# Minibinder design review: Streptomyces K structural protein

The target is the K structural protein from Streptomyces.

Target sequence: MSAPSAHPRHGRRFGVDIQPITSTETVTADRAWLMNLHGSGMNTTITLDVTKFTSGTHYVAASGPLMPYHRFKSGLPLGRLTASGLYAPYKADATDGSEVLAGLLATETTFNPTTTKVAAALLVHGQVKTAKLPVALTVPAAEDRTDSIVFTA

Starting binder: GNYFSYDEEFLDFLRRMNEFFLRHMSGAEQDRFEDRYFSQDSYENPEALRRMFLRMVRARRRRQ

Folding the sequences together gives this model.
Amino acid sequence: MSAPSAHPRHGRRFGVDIQPITSTETVTADRAWLMNLHGSGMNTTITLDVTKFTSGTHYVAASGPLMPYHRFKSGLPLGRLTASGLYAPYKADATDGSEVLAGLLATETTFNPTTTKVAAALLVHGQVKTAKLPVALTVPAAEDRTDSIVFTA
Amino acid sequence: GNYFSYDEEFLDFLRRMNEFFLRHMSGAEQDRFEDRYFSQDSYENPEALRRMFLRMVRARRRRQ
Repeated sequence: MSAPSAHPRHGRRFGVDIQPITSTETVTADRAWLMNLHGSGMNTTITLDVTKFTSGTHYVAASGPLMPYHRFKSGLPLGRLTASGLYAPYKADATDGSEVLAGLLATETTFNPTTTKVAAALLVHGQVKTAKLPVALTVPAAEDRTDSIVFTA
Repeated sequence: GNYFSYDEEFLDFLRRMNEFFLRHMSGAEQDRFEDRYFSQDSYENPEALRRMFLRMVRARRRRQ
């Protein structure tokens, strides 16, 4: 049965129609590397090992009262550390498990500078413009990936 | 299905959770929560994360 209540309604019980529509547009702007929200976003929950990331390269440091926290860049390529199960930047020449591409950080993720672990979303499926990622990515061969992302120029 | 709505709800939950951590918890408190979540078999399960976070929030409110 796929027939939701599609006919127009008048009268609202909880003001649902005033939900922030702009959040969809904001998420799209945050994820310029993502070509299509259709069929993307089988996101899984992961935990980042903050100690493996570098200010500037991977996250924007806090910059005064308007931006008082660090922010991981949306679209960072990530790999899973074999020893800990935490996630770190993908590095093709590593030997700790991060040499296997697991997916991309699904959205900009703020964090407290004193935190060492941060829960985040990993995008594992979708269509992605490789040139718009926050760091350069040479897409690895199939045996060095566990994601199902289609990377395009 | 309601695939896009489900994805947006998960991303919105993560933003709200991280905002709660930033406003109400020290880094050490957040690390203890993250360690506890990470020790579960289903740490890649958004619903498990949501349940654990909401339980923690309710417990904190009862202490206040």

Every structure and every effect on binding described here comes from computation, not experiment.

## Round 1: E19→L, Q30→M and N45→S

Binder Q30, on helix 2, rests against target T115 and hydrogen-bonds to it. Binder N45 grazes target T45 from a loop, and E19 on helix 1 has no lasting partner. Against the starting design, the variant loses heavily on predicted affinity.

It cannot be placed reliably on the target. Methionine lacks glutamine's hydrogen-bonding amide, but any of the three mutations could be responsible. The starting binder remains the working design.

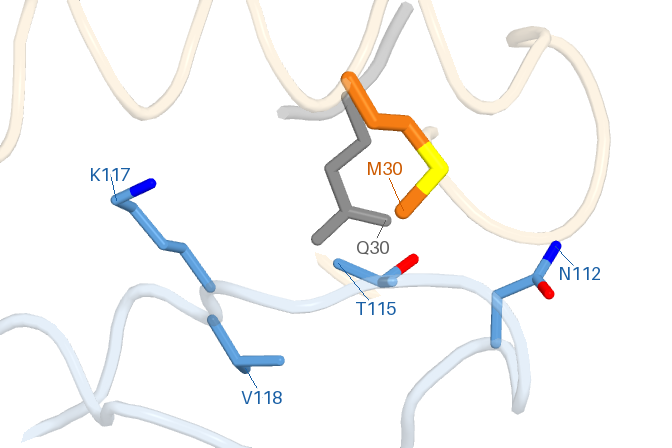
Q30→M laid onto the earlier pose near target T115 and K117, with the old side chain gray, the new one orange and target residues blue. Each close-up shows one of several predicted models, with close polar atoms joined by dashes; the discussion ignores those that don't recur across predictions.

## Round 2: Y43→Q

Binder loop residue Y43 hydrogen-bonds to target R80. Carrying Y43→Q, the binder is expected to attach about as firmly as the working design.

Glutamine only brushes target G85, which suggests that the lost bond is worth little. The mutation is not kept.

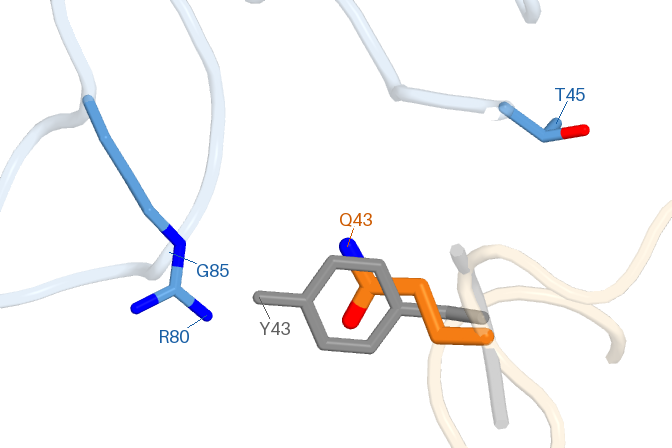
Y43→Q beside target T45, R80 and G85.

## Round 3: E34→L

E34, on binder helix 2, lies across target strand residues K117, V118 and A119 and hydrogen-bonds to the A119 backbone. Versus the working design, the E34→L variant is predicted to be the stronger binder.

Leucine gives up that bond but still covers target K117 and V118. The pose shifts, and binder Q30 trades its bond to target T115 for one to the K117 backbone. A nonpolar side chain is probably cheaper to bury against this strand than a carboxylate. L34 joins the working design.

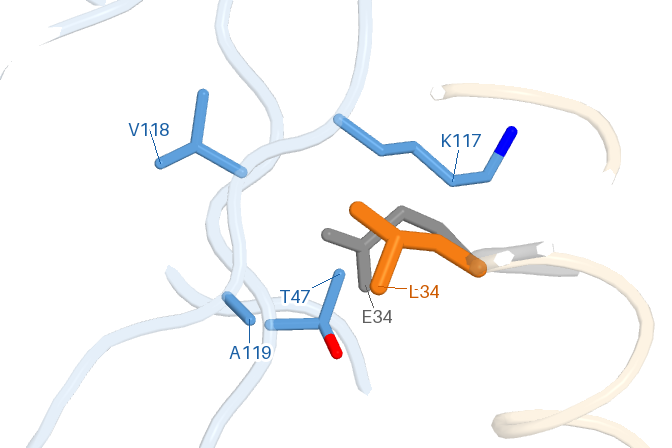
E34→L with target K117, V118 and A119.

## Round 4: D7→E

D7, on binder helix 1, touches target G41 and hydrogen-bonds to the backbone of neighboring M42. With D7→E, the binder is modelled to hold the target much as the working design does.

The longer acid forms a salt bridge with target R31 and a hydrogen bond with target N43, apparently an even exchange of polar contacts. D7 stays.

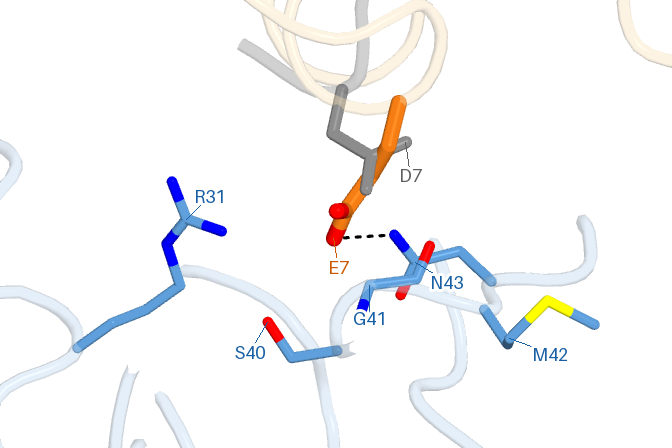
D7→E among target R31, G41, M42 and N43.

## Round 5: E44→D

E44 sits in a binder loop, against target T45. The binder with E44→D roughly matches the working design in computed binding.

In a shifted pose, aspartate hydrogen-bonds to the target T45 backbone, and binder N18 to the target A119 backbone. These bonds may do little more than replace bonds to water. E44 stays.

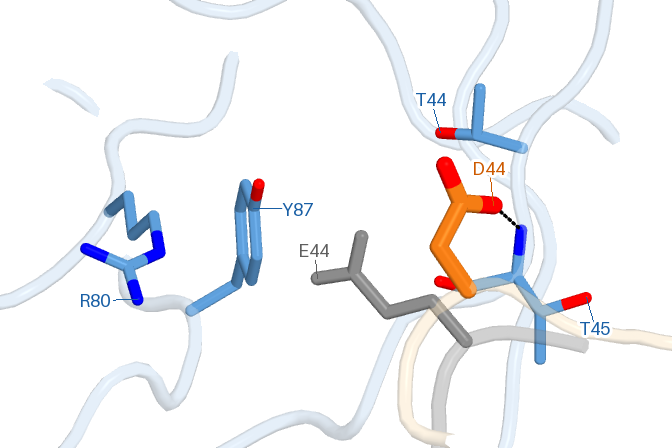
E44→D near target T44, T45 and R80.

## Round 6: S5→T

S5, in the binder's opening loop, has no consistent contact with the target. Predicted binding for the S5→T variant is essentially unchanged.

The pose moves, but threonine only skims target S40, so its extra methyl group probably buries little surface. S5 stays.

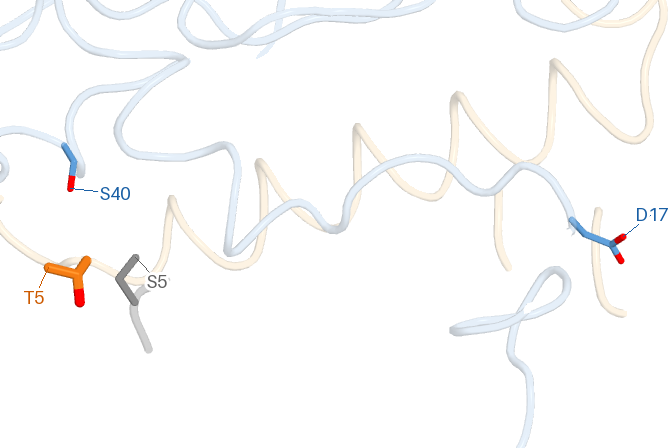
S5→T near target D17 and S40.

## Round 7: D31→E

D31, on binder helix 2, nestles against target T115 and T116, hydrogen-bonding to both and to the backbone of T116 and K117. Against the working design, the D31→E variant loses on predicted affinity.

Glutamate keeps the bonds to target T116 and K117 but lets go of T115. The binder shifts, picking up contacts with target F14 and I18, while its Q30 bond switches from the target K117 backbone back to T115. The extra methylene probably makes the acid too long for this closely spaced network. D31 stays.

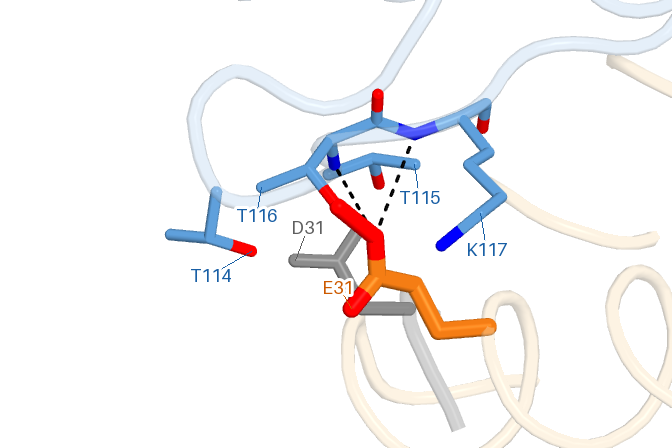
D31→E with target T114, T115, T116 and K117.

## Round 8: F38→N

The ring of F38, on binder helix 2, leans on target G85 and L86. Carrying F38→N, the binder is expected to attach more firmly than the working design.

Asparagine hydrogen-bonds to target strand residue T47. As the pose adjusts, binder N18 bonds to the target A119 backbone and binder L22 reaches target T110. A small amide plausibly suits the threonine and lets the helices settle better than the ring does. N38 is carried forward.

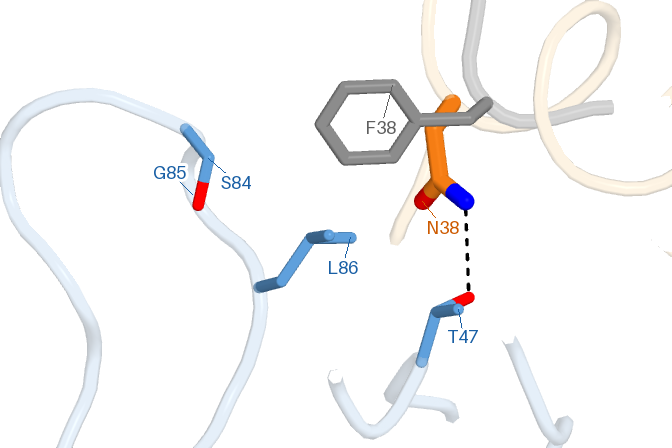
F38→N beside target T47, G85 and L86.

## Round 9: E8→D

E8, on binder helix 1, forms a salt bridge with target R31. Versus the working design, the E8→D variant is predicted to be about as good a binder.

The pose shifts and the shorter acid falls out of contact. The bridge therefore seems to contribute little, as is common for ion pairs exposed to water. E8 stays.

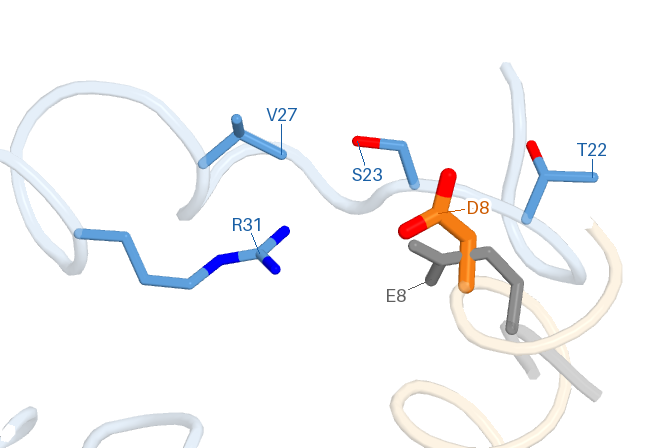
E8→D near target V27 and R31.

## Round 10: Y3→Q, L11→R and L34→R

Binder loop residue Y3 touches target M42. L11 on helix 1 lightly contacts target R31, N43, A106, T107 and A121, and binder L34 covers target K117 to A119. With these mutations, the binder is modelled to hold the target far more loosely.

No dependable bound arrangement emerges. Arginine at 34 would put a positive charge beside target K117 where leucine is favored, a plausible cause that cannot be separated from the other mutations. All are dropped.

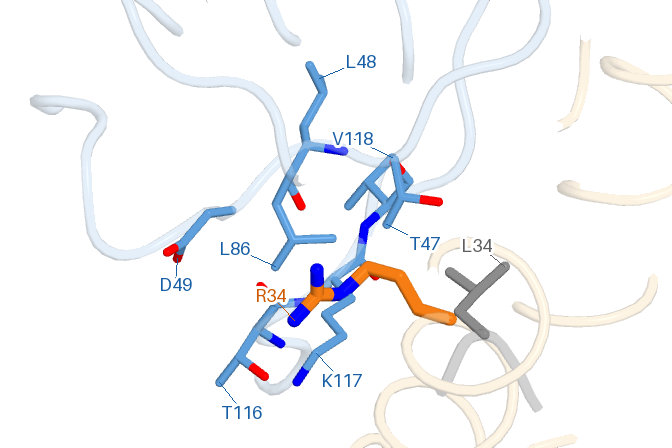
L34→R laid onto the earlier pose, near target T47, K117 and V118.

## Round 11: N18→F

N18, on binder helix 1, hydrogen-bonds to the backbone of target A119. The binder with N18→F is predicted to underperform the working design by a wide margin.

Its position on the target becomes uncertain. Phenylalanine cannot supply the amide's hydrogen bond, and its bulk may keep the helix away from the strand. N18 stays.

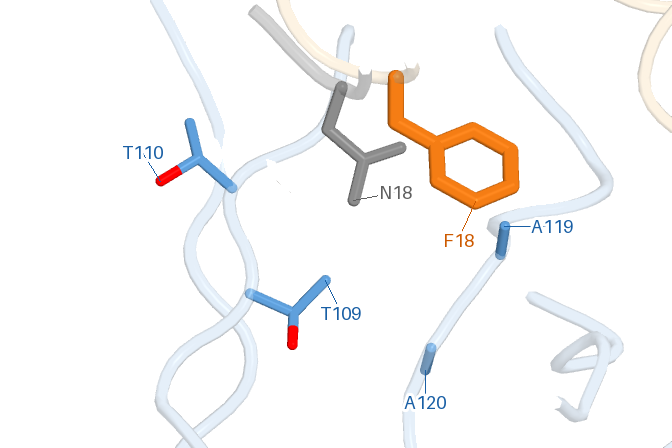
N18→F laid onto the earlier pose, near target T109, T110, A119 and A120.

## Round 12: F20→Y, L22→V and Y43→Q

On binder helix 1, L22 contacts target Y69, T110, F111 and N112, while F20 has no regular partner. Binder Y43 hydrogen-bonds to target R80. In predicted binding, the triple variant is improved.

Valine keeps all of leucine's partners except target T110, and its backbone bonds to target Y69. Binder Y20 and Q43 make no lasting contact. In the shifted pose, the backbones of binder M25 and G27 bond to target N112 and T114 respectively, and binder L11 meets target T107, though binder F10 loses some packing. The smaller valine may let the backbone approach this target loop, but no variant isolates it, and Y43→Q alone is neutral in round 2. All three enter the working design.

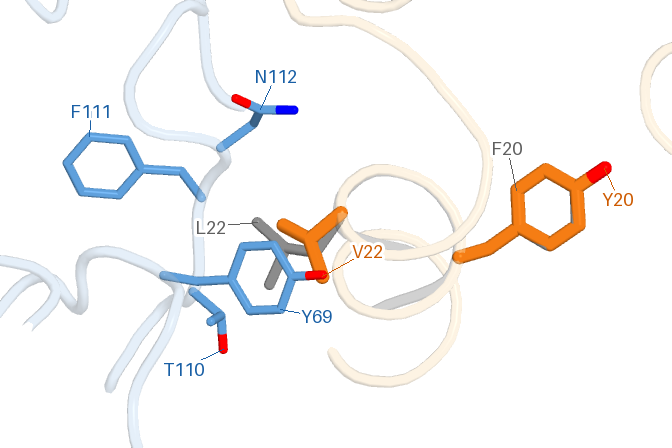
L22→V and F20→Y, with the old binder laid onto the new pose, near target Y69, F111 and N112.

## Round 13: D7→E

Binder D7 now rests on target G41 and N43 and hydrogen-bonds to the latter. Against the working design, the D7→E variant roughly ties on predicted affinity.

Glutamate keeps that bond and pairs with target R31, while binder E8 loses its own bridge to that arginine. Binder F10 regains packing as binder L11 leaves target T107. The gains and losses appear to cancel, and D7 stays.

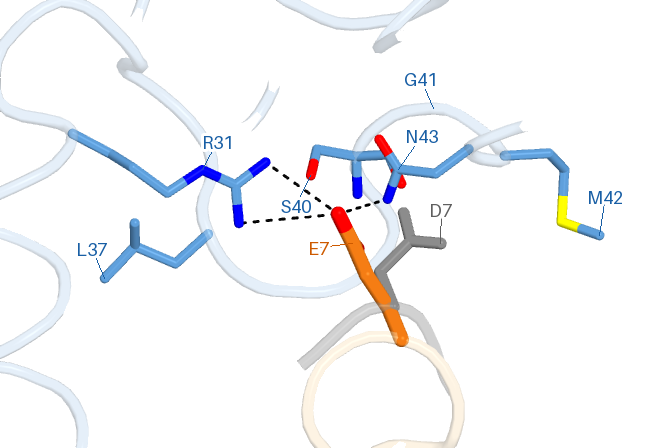
D7→E with target R31, G41 and N43.

## Round 14: L14→Y, M25→L and F53→W

L14, on binder helix 1, sits on target A120 and A121. The backbone of binder loop residue M25 bonds to target N112, and F53 on helix 3 has no stable target contact. Carrying these mutations, the binder is expected to attach much less firmly.

Tyrosine contacts target T107, A119 and A120 and hydrogen-bonds to T109 and the A119 backbone. Binder N18 moves from target A119 to T110, the backbone bonds to target N112 and T114 disappear, and binder R15 approaches the like-charged target R31. Binder L25 and W53 do not engage. The large ring may push the helix out of register, although its effect is not isolated. None is kept.

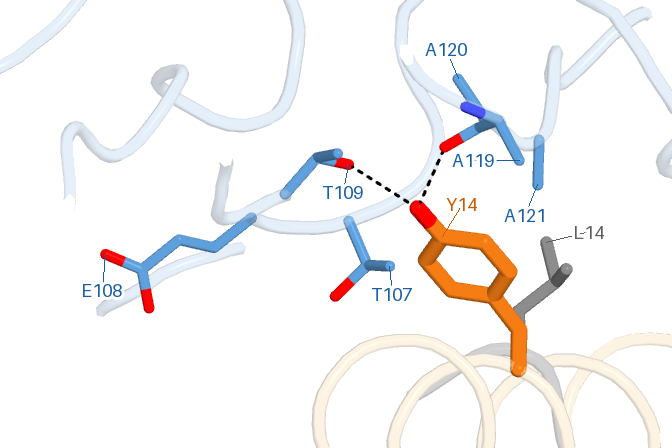
L14→Y among target T107, T109, A119 and A120.

## Round 15: F10→Y, L49→S and L54→M

F10, on binder helix 1, presses against target T45. On helix 3, L49 just reaches the same threonine, and L54 has no persistent target contact. Versus the working design, this variant is predicted to be a far weaker binder.

There is no trustworthy pose to explain why. A buried hydroxyl at 10 could be costly, or serine at 49 could loosen the binder's fold. The mutations are discarded.

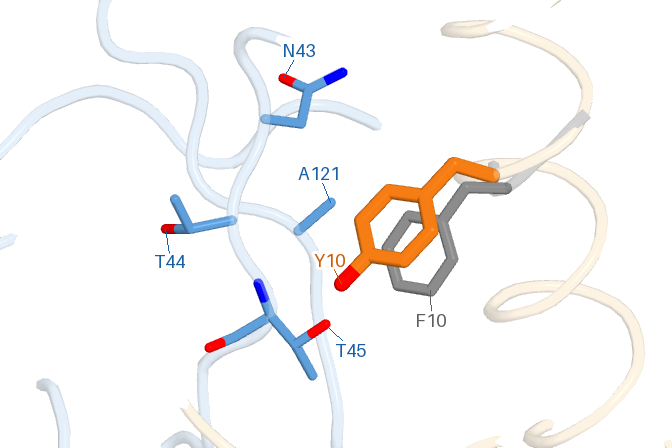
F10→Y laid onto the earlier pose, near target N43, T45 and A121.

## Round 16: M25→V

Binder M25 hydrogen-bonds to target N112 through its backbone. With M25→V, the binder is modelled to bind about as tightly as the working design.

Valine only grazes target N112, while a shift brings binder L34 onto target T47 and binder R50 onto target F14. The lost bond is presumably minor or compensated. M25 stays.

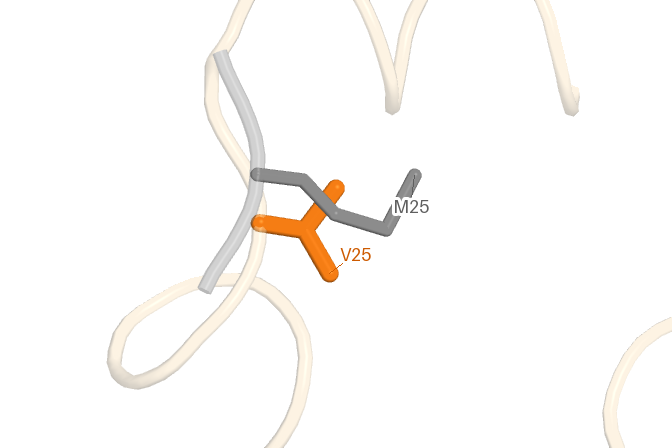
M25→V, with no target residue close enough to draw.

## Round 17: E19→L, H24→Y and R61→E

Binder E19 and H24 on helix 1, and R61 on helix 3, have no sustained target contacts. The binder with these mutations roughly matches the working design in computed binding.

Leucine brushes target Y69 and T110, the other two remain unengaged, and a shift takes binder L11 off target T107. These positions seem too peripheral to matter much. The mutations are not kept.

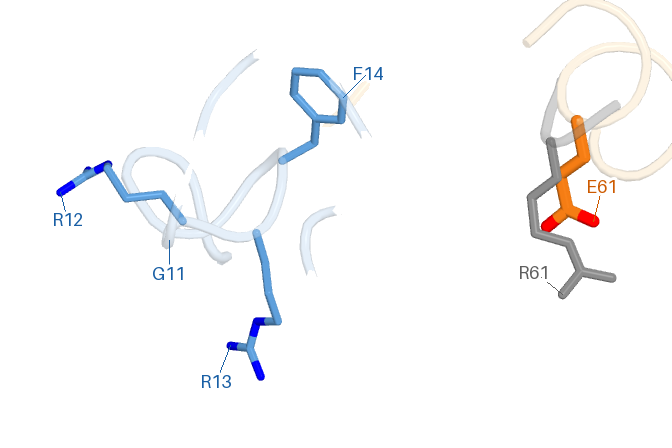
R61→E near target G11, R12, R13 and F14.

## The final design

The best design is the one from round 12, carrying F20→Y, L22→V, E34→L, F38→N and Y43→Q. It is predicted to bind far better than the starting binder, with a confidently modelled interface.

Final sequence: GNYFSYDEEFLDFLRRMNEYFVRHMSGAEQDRFLDRYNSQDSQENPEALRRMFLRMVRARRRRQ

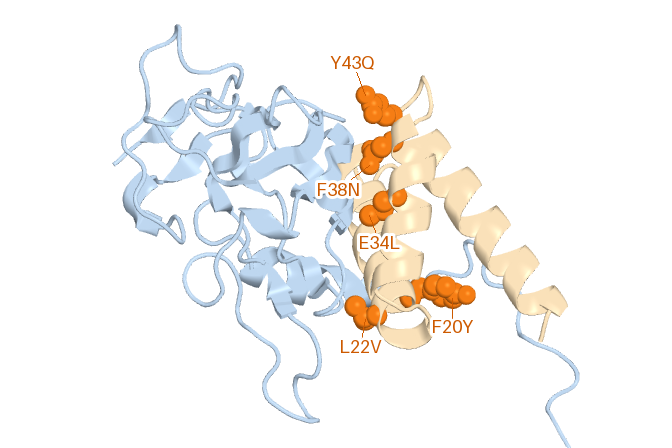
The final complex, with the target pale blue, the binder pale orange and side chains that differ from the start as orange spheres.

## What this target wants

The predictions favor two helices laid against target strand K117 to A121 and the loop preceding it. On binder helix 2, they favor a short acid at 31 for target T115 to K117, leucine at 34 over the strand, and a small amide at 38 for target T47. Binder Q30 and D35 add polar contacts with target K117.

On helix 1, the favored design has nonpolar side chains at 10, 11 and 14, facing target threonines and alanines. It also has asparagine at 18 for the target A119 backbone, and valine at 22 beside target Y69 and F111. Of these, only position 18 is tested alone. Adjusting salt bridges to target R31, or changing binder loop positions 5, 25, 43 or 44 singly, makes little predicted difference.

The predictions argue against a longer acid at 31 or phenylalanine at 18. Less certainly, because the evidence comes from combined mutations, they also disfavor arginine at 11 or 34, tyrosine at 10 or 14, and methionine at 30.